Antibody Fv variants against a MoaD/ThiS family protein

The target is a MoaD/ThiS family protein from Candidatus Thorarchaeota: MVTHVSDTAIKTRIRKLIVTEPKTVAQLLLELELSDDHVVLIGGKRVALDYQLEENDSVVVLPRIAGG

The starting Fv, numbered sequentially along each chain: VH: QVQLVQSGAEVKKPGASVKVSCKASGYTFTEYYIQWVRQAPGQGLEWMGEIYAGSGKAEYTENFKDRVTMTRDTSTSTVYMELSSLRSEDTAVYYCAREYVLDNYIIALDVWGQGTLVTVSS VL: DIQMTQSPSSLSASVGDRVTITCGASENIGYQLNWYQQKPGKAPKLLIYGADSLEDGVPSRFSGSGSGTDFTLTISSLQPEDFATYYCQNLISRETTFGQGTKVEIK

Predicted structure:
């Protein structure tokens, strides 16, 4: 389970979260019911789905812009 | 200063493969994505795919996924793009570019390699 | 995927002219739109990011505006070194999507 930080900008719908237990970025997105198309940042840098998050990592999830 | 330096021009026959290198310097290589974009003569920019230098995880467009492989070598800070089963339509300049997150969570390609011309002719 | 449509595909202009290029996105992308300049034989160069922010070293005659689906690049007084092809790009989707480009030529 992760501790959520509230969204800060309505027009961007950015989600800020604090990770409470180790998991991959893919696992985090699954817990949040978000698609693998979402972009996840750590320390202001985009990381891949297989990136290993650790307890207390601060993450930013950018809103999904639908294709197609 | 952040720099991407690509390998030199290549001439190939149809059916061959080409492997283009992209050597990064001036930043922490493993913290960033590298994207590959090609441009056929007189045409626009075509995105091919991307690789996360930290893990080597790559994603490709549908058009290329059966023929392209992207890899990286963290010891040399180098990304590679290999395109197989070449056709004349693959004649293009191939660019690598670093993905960077700018102010307000804007994602852009802030540094580009100089480009590698690949010519496919019989 | 999000489609990016630029207009016009080409234009001819004189030094000193005000030039306007538009980019439309098939879906709302907020401010996640970048502009690149490409001169013949050279790699593209980031010009404007986030719709309206100039990259370091870019002359102030360049400006960007728009949000959502409609975006504009403006060159207030065209200079000889501005003859190039300009591309808009959305990078937040799963696949990078470039517009088809707008070639700015000398009249």
């Amino acid at each position: 389970m992760v501790t959520h930080v509230s969204d800060t900008a309505i027009k961007t719908r950015i989600r800020k979260l604090i990770v409470t237990e180790p998991k991959t970025v893919a696992q985090l997105l699954l817990e949040l019911e978000l698609s693998d198309d979402h972009v996840v940042l750590i320390g202001g840098k985009r990381v891949a789905l297989d990136y290993q998050l650790e307890e207390n990592d601060s993450v930013v999830v950018l809103p999904r812009i639908a294709g197609g | 200063q952040v720099q991407l330096v690509q390998s030199g021009a290549e001439v190939k026959k149809p059916g061959a493969s080409v492997k283009v290198s992209c050597k990064a310097s001036g930043y922490t290589f493993t913290e960033y994505y590298i994207q590959w974009v090609r441009q056929a003569p007189g045409q626009g920019l075509e995105w091919m795919g991307e690789i996360y230098a930290g893990s080597g995880k790559a994603e490709y467009t549908e058009n290329f996924k059966d023929r392209v492989t992207m890899t990286r070598d963290t010891s040399t800070s180098t990304v590679y793009m290999e395109l197989s089963s070449l056709r004349s339509e693959d004649t293009a300049v191939y660019y690598c570019a670093r993905e960077y997150v700018l102010d307000n969570y804007i994602i852009a390609l802030d540094v580009w390699g100089q480009g590698t011309l690949v010519t496919v002719s019989s | 995927d999000i489609q990016m449509t630029q207009s016009p595909s080409s234009l001819s202009a004189s030094v000193g002219d005000r030039v306007t290029i538009t980019c439309g996105a098939s879906e709302n992308i907020g401010y996640q739109l970048n502009w690149y300049q490409q001169k013949p034989g050279k790699a593209p160069k980031l010009l404007i990011y986030g719709a309206d922010s100039l990259e370091d070293g870019v002359p102030s005659r360049f400006s960007g505006s728009g949000s959502g689906t409609d975006f504009t690049l403006t060159i207030s007084s065209l200079q000889p070194e501005d003859f190039a092809t300009y591309y808009c790009q959305n990078l937040i989707s799963r696949e990078t999507t470039f517009g088809q480009g707008t070639k700015v030529e000398i009249k």

All structures and binding effects here are computed estimates, and none has been tested by experiment.

1. Under heavy-chain G54H, predicted affinity for the target goes up. Neither glycine nor histidine at this CDR-H2 position keeps a steady hold on the target, so direct contacts do not explain the gain. Elsewhere, light-chain Q32 trades its contact with target I65 for a hydrogen bond to target T12, and light-chain I92 leaves target L62. This variant becomes the incumbent, the design on which further swaps are made.

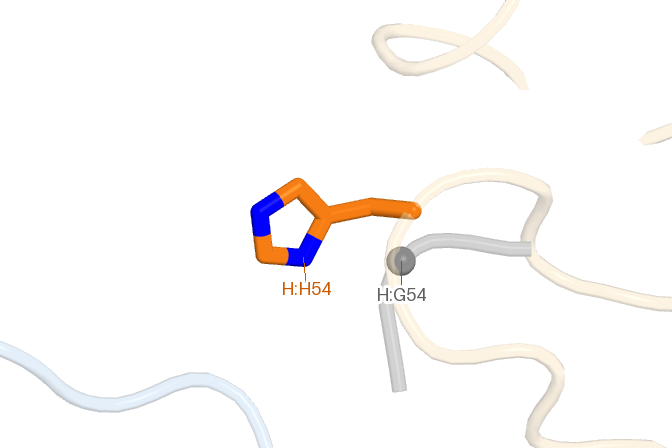
Heavy-chain G54H, with no target residue near enough to draw; close-ups show old side chains in gray, new ones in orange and target residues in blue. Each close-up shows one of several predicted models, with close polar atoms joined by dashes; the text follows the consensus of the predictions, so the two can differ.

2. In this binder, light-chain N90W does not appreciably alter predicted binding. Both side chains at this CDR-L3 position only graze target I65, so the large ring adds little contact. The pose shifts, costing the light chain its polar links to target K11 and T12. The incumbent stays.

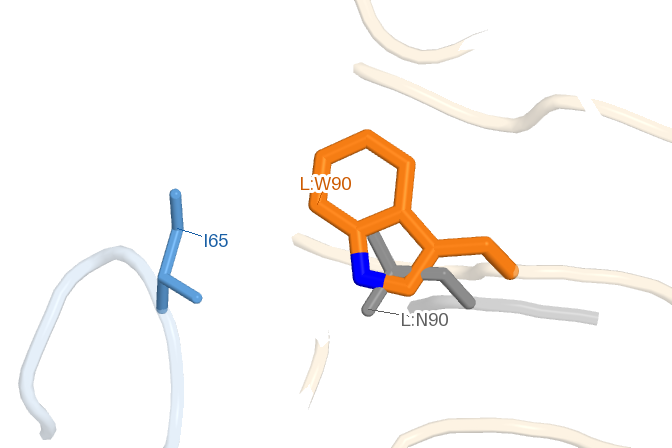
Light-chain N90W beside target I65.

3. There is reason to expect that heavy-chain Y33E/S55P/E99R makes binding much weaker. In the incumbent, heavy-chain Y33 lies against target R46 and A48, heavy-chain S55 hydrogen-bonds to target D50, and heavy-chain E99 forms a salt bridge with target R46. The variant has no reliable pose. Putting a positive charge opposite an arginine is a plausible cause, but losing the ring or the serine hydroxyl could also matter. The swaps are dropped.

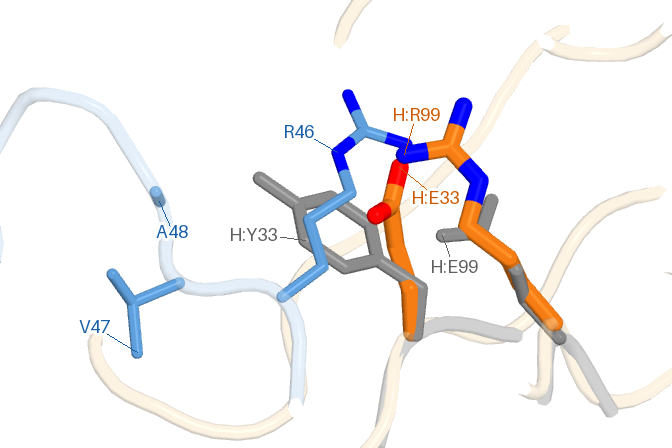
Heavy-chain Y33E/E99R laid onto the earlier pose, with target R46, V47 and A48.

4. Under heavy-chain N104D/Y105T with light-chain E27R/R94I, modeled affinity falls sharply. Heavy-chain Y105 in CDR-H3 spans a hydrophobic patch of target I14, L41, V60 and L62, of which threonine reaches only V60. Heavy-chain position 104 also leaves target K11. In a shifted pose, light-chain R27 meets target I65, and light-chain I94 sits by target R64, I65 and A66 instead of D37. These new contacts probably cannot make up for the uncovered patch, and the incumbent stays.

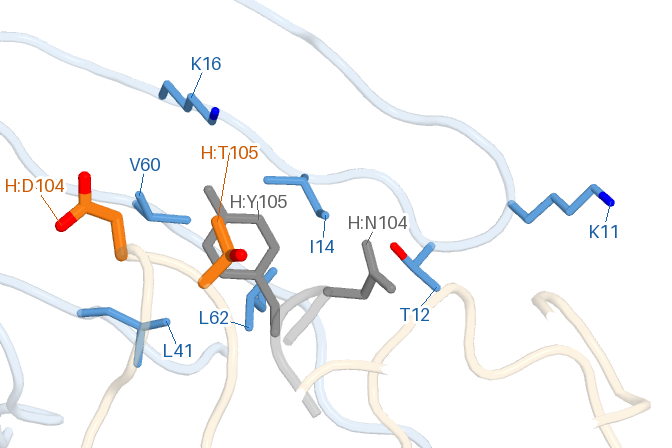
Heavy-chain N104D/Y105T with target K11, I14, L41, V60 and L62.

5. In this binder, heavy-chain Y33L/Y52F/S55K is predicted to reduce binding greatly. The two tyrosines cover target R46, V47, A48 and Y51, while the serine bonds to target D50. Lysine might seem a good partner for that aspartate, but the variant cannot be placed with confidence. This surface may need the shapes and hydroxyls of the original residues, which are kept.

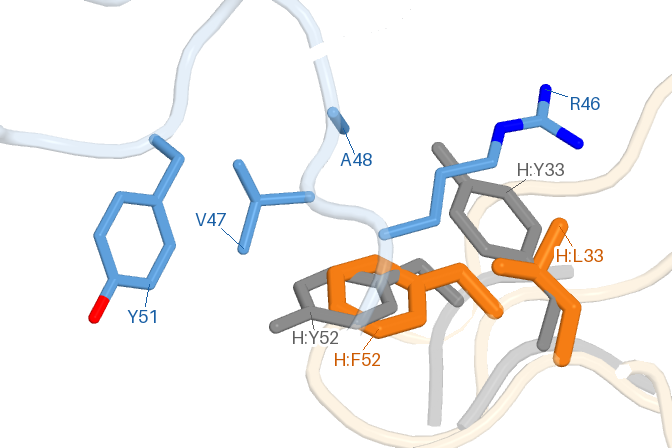
Heavy-chain Y33L/Y52F with target R46, V47, A48 and Y51.

6. Heavy-chain Y33K/E50R/Y105F is expected to make binding far weaker. It removes the ring and one of the salt bridges that hold target R46, installing positive charges in their place, so repulsion is a likely explanation. With no dependable pose, the effect of losing the heavy-chain Y105 hydroxyl cannot be separated out. The incumbent stands.

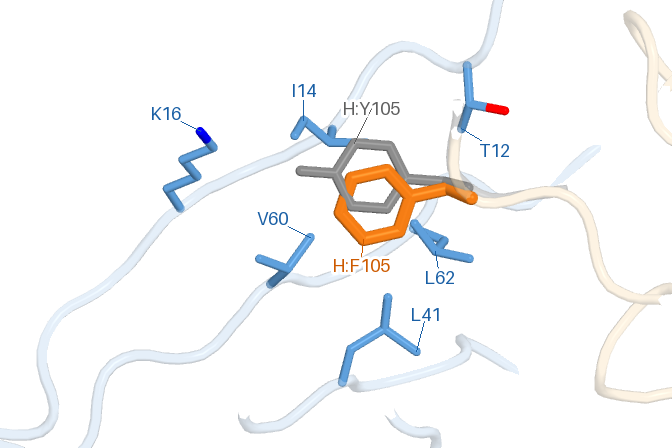
Heavy-chain Y105F laid onto the earlier pose, with target I14, K16, L41, V60 and L62.

7. Under heavy-chain Y52S/I107L with light-chain R94T, predicted affinity drops steeply. In the incumbent, these positions meet target V47, A48 and Y51 (the tyrosine), V39 (the isoleucine) and D37 (the arginine). No trustworthy pose emerges, but serine presumably covers less than the ring, and threonine offers the aspartate no countercharge. The variant is set aside.

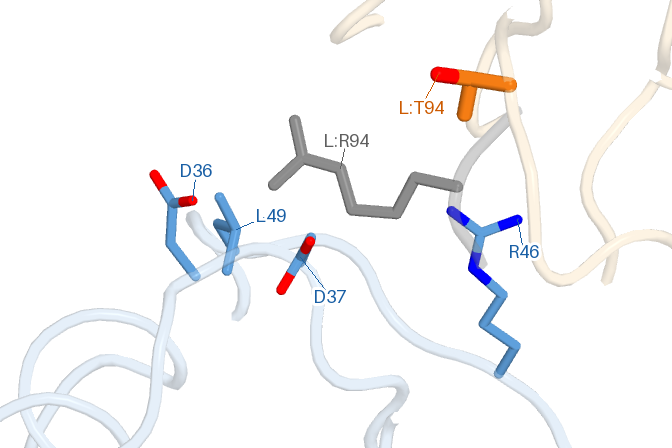
Light-chain R94T laid onto the earlier pose, with target D36, D37, R46 and L49.

8. In this binder, heavy-chain I107L with light-chain G30D/R94K boosts predicted binding. Light-chain D30 in CDR-L1 rests against target I10 and hydrogen-bonds to its backbone, where glycine has no lasting contact. Light-chain K94 forms a salt bridge with target D37, which the incumbent's arginine only touches. Heavy-chain L107 preserves the contact with target V39, while light-chain Q32 loses its bond to target T12. Either new polar contact could explain the gain, and all three swaps enter the incumbent.

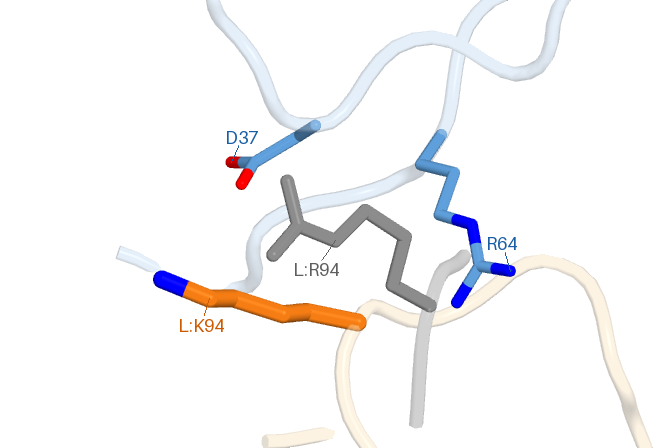
Light-chain R94K with target D37 and R64, the old binder laid onto the new pose.

9. There is reason to expect that heavy-chain E31I/Y32E/L107W with light-chain D30I makes binding much weaker. The swaps remove a salt bridge and a ring from target K45, take away the side chain bonded to the backbone of target I10, and may crowd target V39 with a tryptophan. The pose is too uncertain to show which matters most. The incumbent is unchanged.

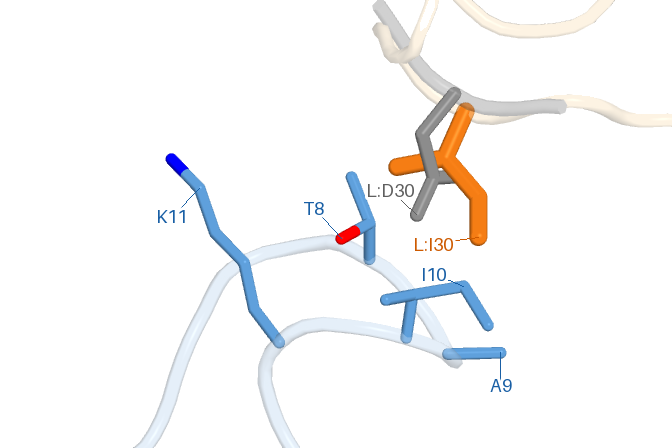
Light-chain D30I with target T8, A9, I10 and K11.

10. Under heavy-chain E50Y/Y52W with light-chain S93R, computed affinity goes far down. Heavy-chain Y50 still hydrogen-bonds to target R46 but cannot form the salt bridge. Light-chain S93 bonds through its backbone to target R64, whereas arginine brings a like charge close to it. Heavy-chain W52 keeps the tyrosine's partners, yet the pose shifts and neighboring heavy-chain residues lose target A48 and D50. Poorer charge matching is a reasonable suspect, and the swaps are dropped.

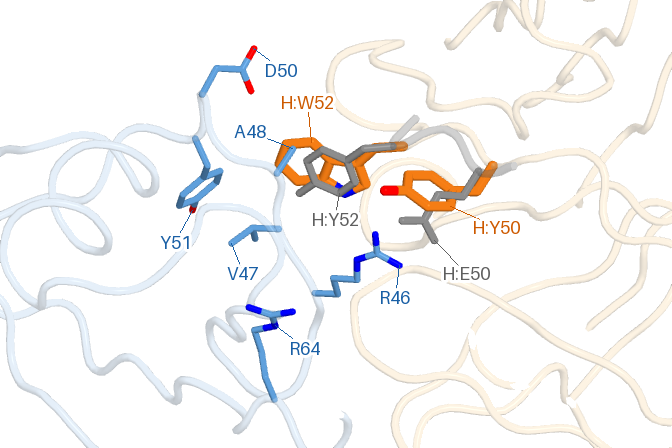
Heavy-chain E50Y/Y52W with target R46, V47, A48, D50 and Y51.

11. In this binder, heavy-chain E31D/H54R/N104D reduces modeled binding. Heavy-chain D31 retains the salt bridge to target K45, heavy-chain R54 finds no steady partner, and heavy-chain D104 brushes target L41 and V60. A charge beside that hydrophobic patch may be costly. So may the loosening nearby, as heavy-chain Y33 and K57 leave target A48 and heavy-chain S55 loses target D50. The incumbent stays.

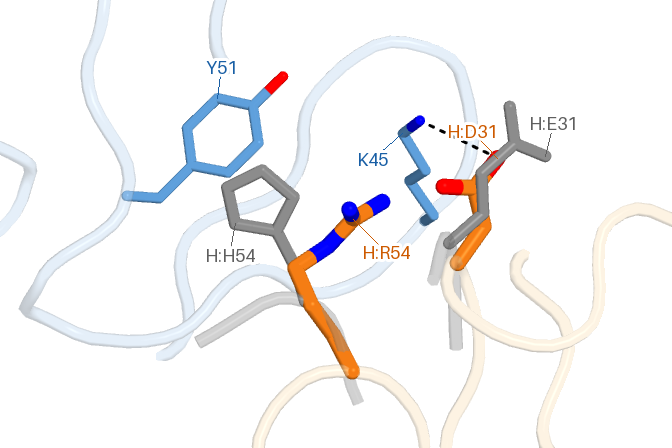
Heavy-chain E31D/H54R with target K45 and Y51.

12. Heavy-chain V101F with light-chain I29A/I92V is expected to weaken binding greatly. In the incumbent, heavy-chain V101 sits against target L41 and both light-chain isoleucines press on target I65. The variant yields no credible pose. Phenylalanine may be too bulky for the first site, while the smaller side chains may leave gaps at the second. None of the swaps is kept.

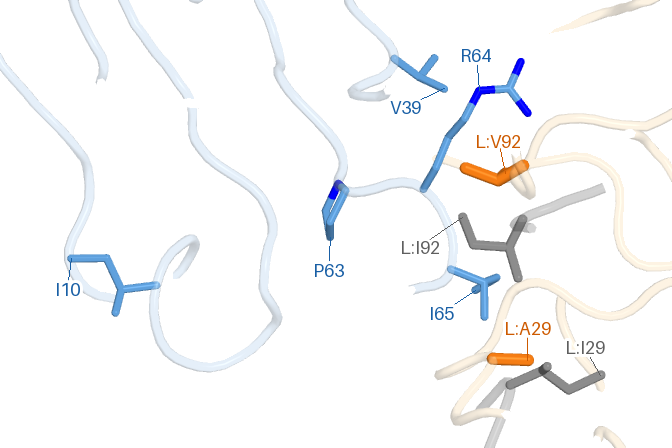
Light-chain I29A/I92V with target I10, V39, P63, R64 and I65.

13. Under heavy-chain E31D/K57S with light-chain Q32Y/T96I, predicted affinity goes up. Light-chain Y32 settles against target I10, which glutamine hardly reaches, and a ring plausibly suits that nonpolar side chain better. Heavy-chain D31 keeps the salt bridge to target K45, heavy-chain S57 only skims the lysine's partners, target A48 and D50, and light-chain position 96 stays off the target. Elsewhere, heavy-chain Y105 gains target K16, while heavy-chain Y32 and Y52 lose target K45 and Y51, respectively. No single swap can be credited, and all four join the incumbent.

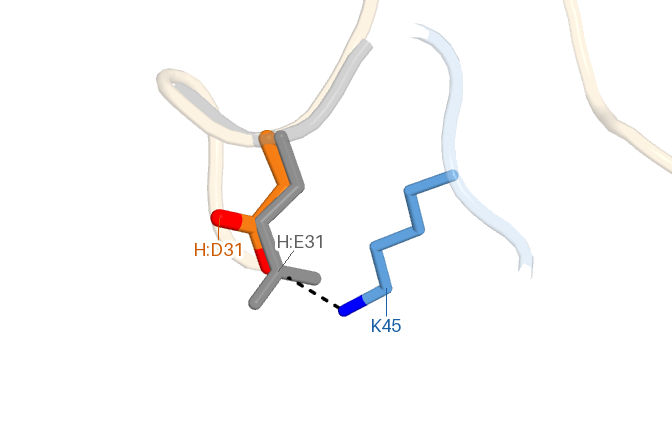
Heavy-chain E31D beside target K45.

14. In this binder, heavy-chain A58T/Y100F/A108F is predicted to reduce binding. None of these positions holds the target before or after, so the effect is presumably indirect. Heavy-chain D31 loses its salt bridge to target K45, which may outweigh gains that include light-chain hydrogen bonds to target I10 and R64. The incumbent stands.

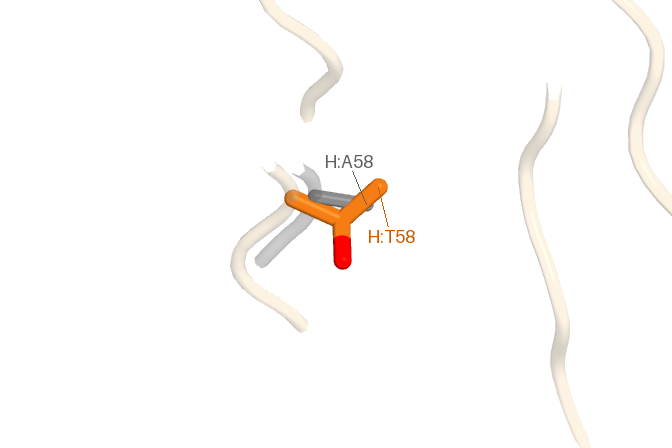
Heavy-chain A58T, with no target residue near enough to draw.

15. There is reason to expect that heavy-chain A58T with light-chain Y31F/E95V makes binding neither stronger nor weaker. Of the three original residues, only light-chain Y31 reaches the target, with glancing contacts to K11 and I14 that phenylalanine lacks. Light-chain I29 gains target I65 and light-chain D30 bonds to target I10, without evident benefit. The result suggests that the phenylalanines, rather than heavy-chain A58T, lie behind the loss in variant 14. The incumbent stays.

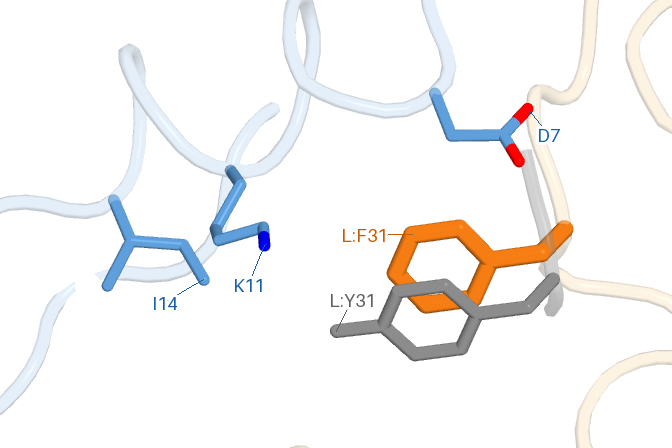
Light-chain Y31F with target D7, K11 and I14.

16. Under heavy-chain D103E, modeled affinity holds steady. This CDR-H3 swap preserves the charge, and neither side chain engages the target steadily. A backbone hydrogen bond between light-chain D1 and target G67 disappears at no apparent cost. The swap is not carried forward.

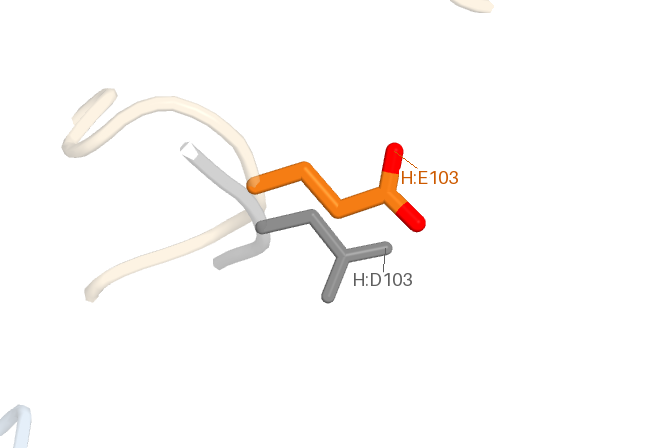
Heavy-chain D103E, with no target residue within drawing range.

17. In this binder, heavy-chain A53P leaves predicted binding about the same. Neither residue at this CDR-H2 position has a stable target contact. Heavy-chain Y32 and H54 come to rest on target K45 and Y51, respectively, with no clear payoff, so the incumbent is retained.

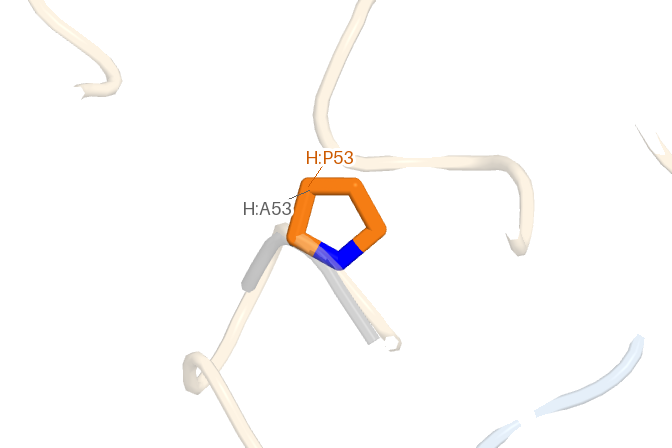
Heavy-chain A53P, with no target residue close enough to show.

Variant 13 is the best overall and is predicted to bind far better than the starting Fv, with a confidently modeled interface. It carries heavy-chain E31D/G54H/K57S/I107L and light-chain G30D/Q32Y/R94K/T96I.

Its sequence: VH: QVQLVQSGAEVKKPGASVKVSCKASGYTFTDYYIQWVRQAPGQGLEWMGEIYAHSGSAEYTENFKDRVTMTRDTSTSTVYMELSSLRSEDTAVYYCAREYVLDNYILALDVWGQGTLVTVSS VL: DIQMTQSPSSLSASVGDRVTITCGASENIDYYLNWYQQKPGKAPKLLIYGADSLEDGVPSRFSGSGSGTDFTLTISSLQPEDFATYYCQNLISKEITFGQGTKVEIK

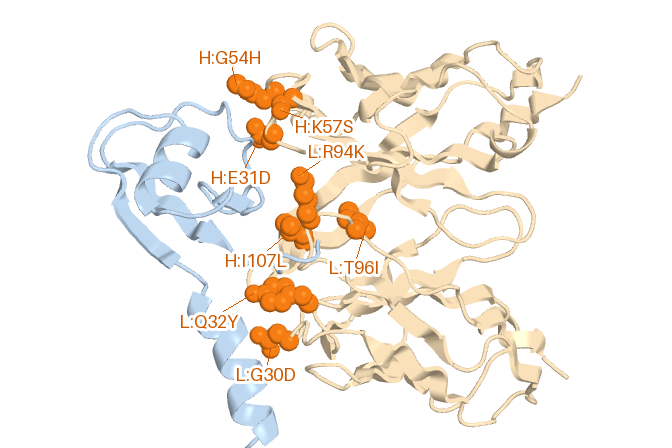
The final complex, with the target in pale blue, the binder in pale orange and side chains that differ from the start as orange spheres.

The predictions favor a binder that matches this target's charges. That means acids at heavy-chain 50 and 99 for target R46, either aspartate or glutamate at heavy-chain 31 for target K45, and a basic residue at light-chain 94 for target D37. Along target R46 to D50, they favor tyrosines at heavy-chain 33 and 52 and a hydrogen-bonding serine at heavy-chain 55. Histidine at heavy-chain 54 is the only gain traced to a single swap, though its mechanism is unclear.

On the nonpolar surfaces, the models favor a large aromatic residue at heavy-chain 105 over target I14, L41, V60 and L62, with a compact valine at heavy-chain 101. Light-chain I2 and I92 hold target I65, the backbone of light-chain 92 and 93 bonds to target I65 and R64, and light-chain D30 and Y32 cover target I10.

The predictions disfavor positive charges facing target R46 or R64, smaller side chains at the aromatic positions or around target I65, and bulky rings at heavy-chain 101 or 107. These cautions are inferred from variants with several swaps, so the pattern is firmer than the case against any one swap.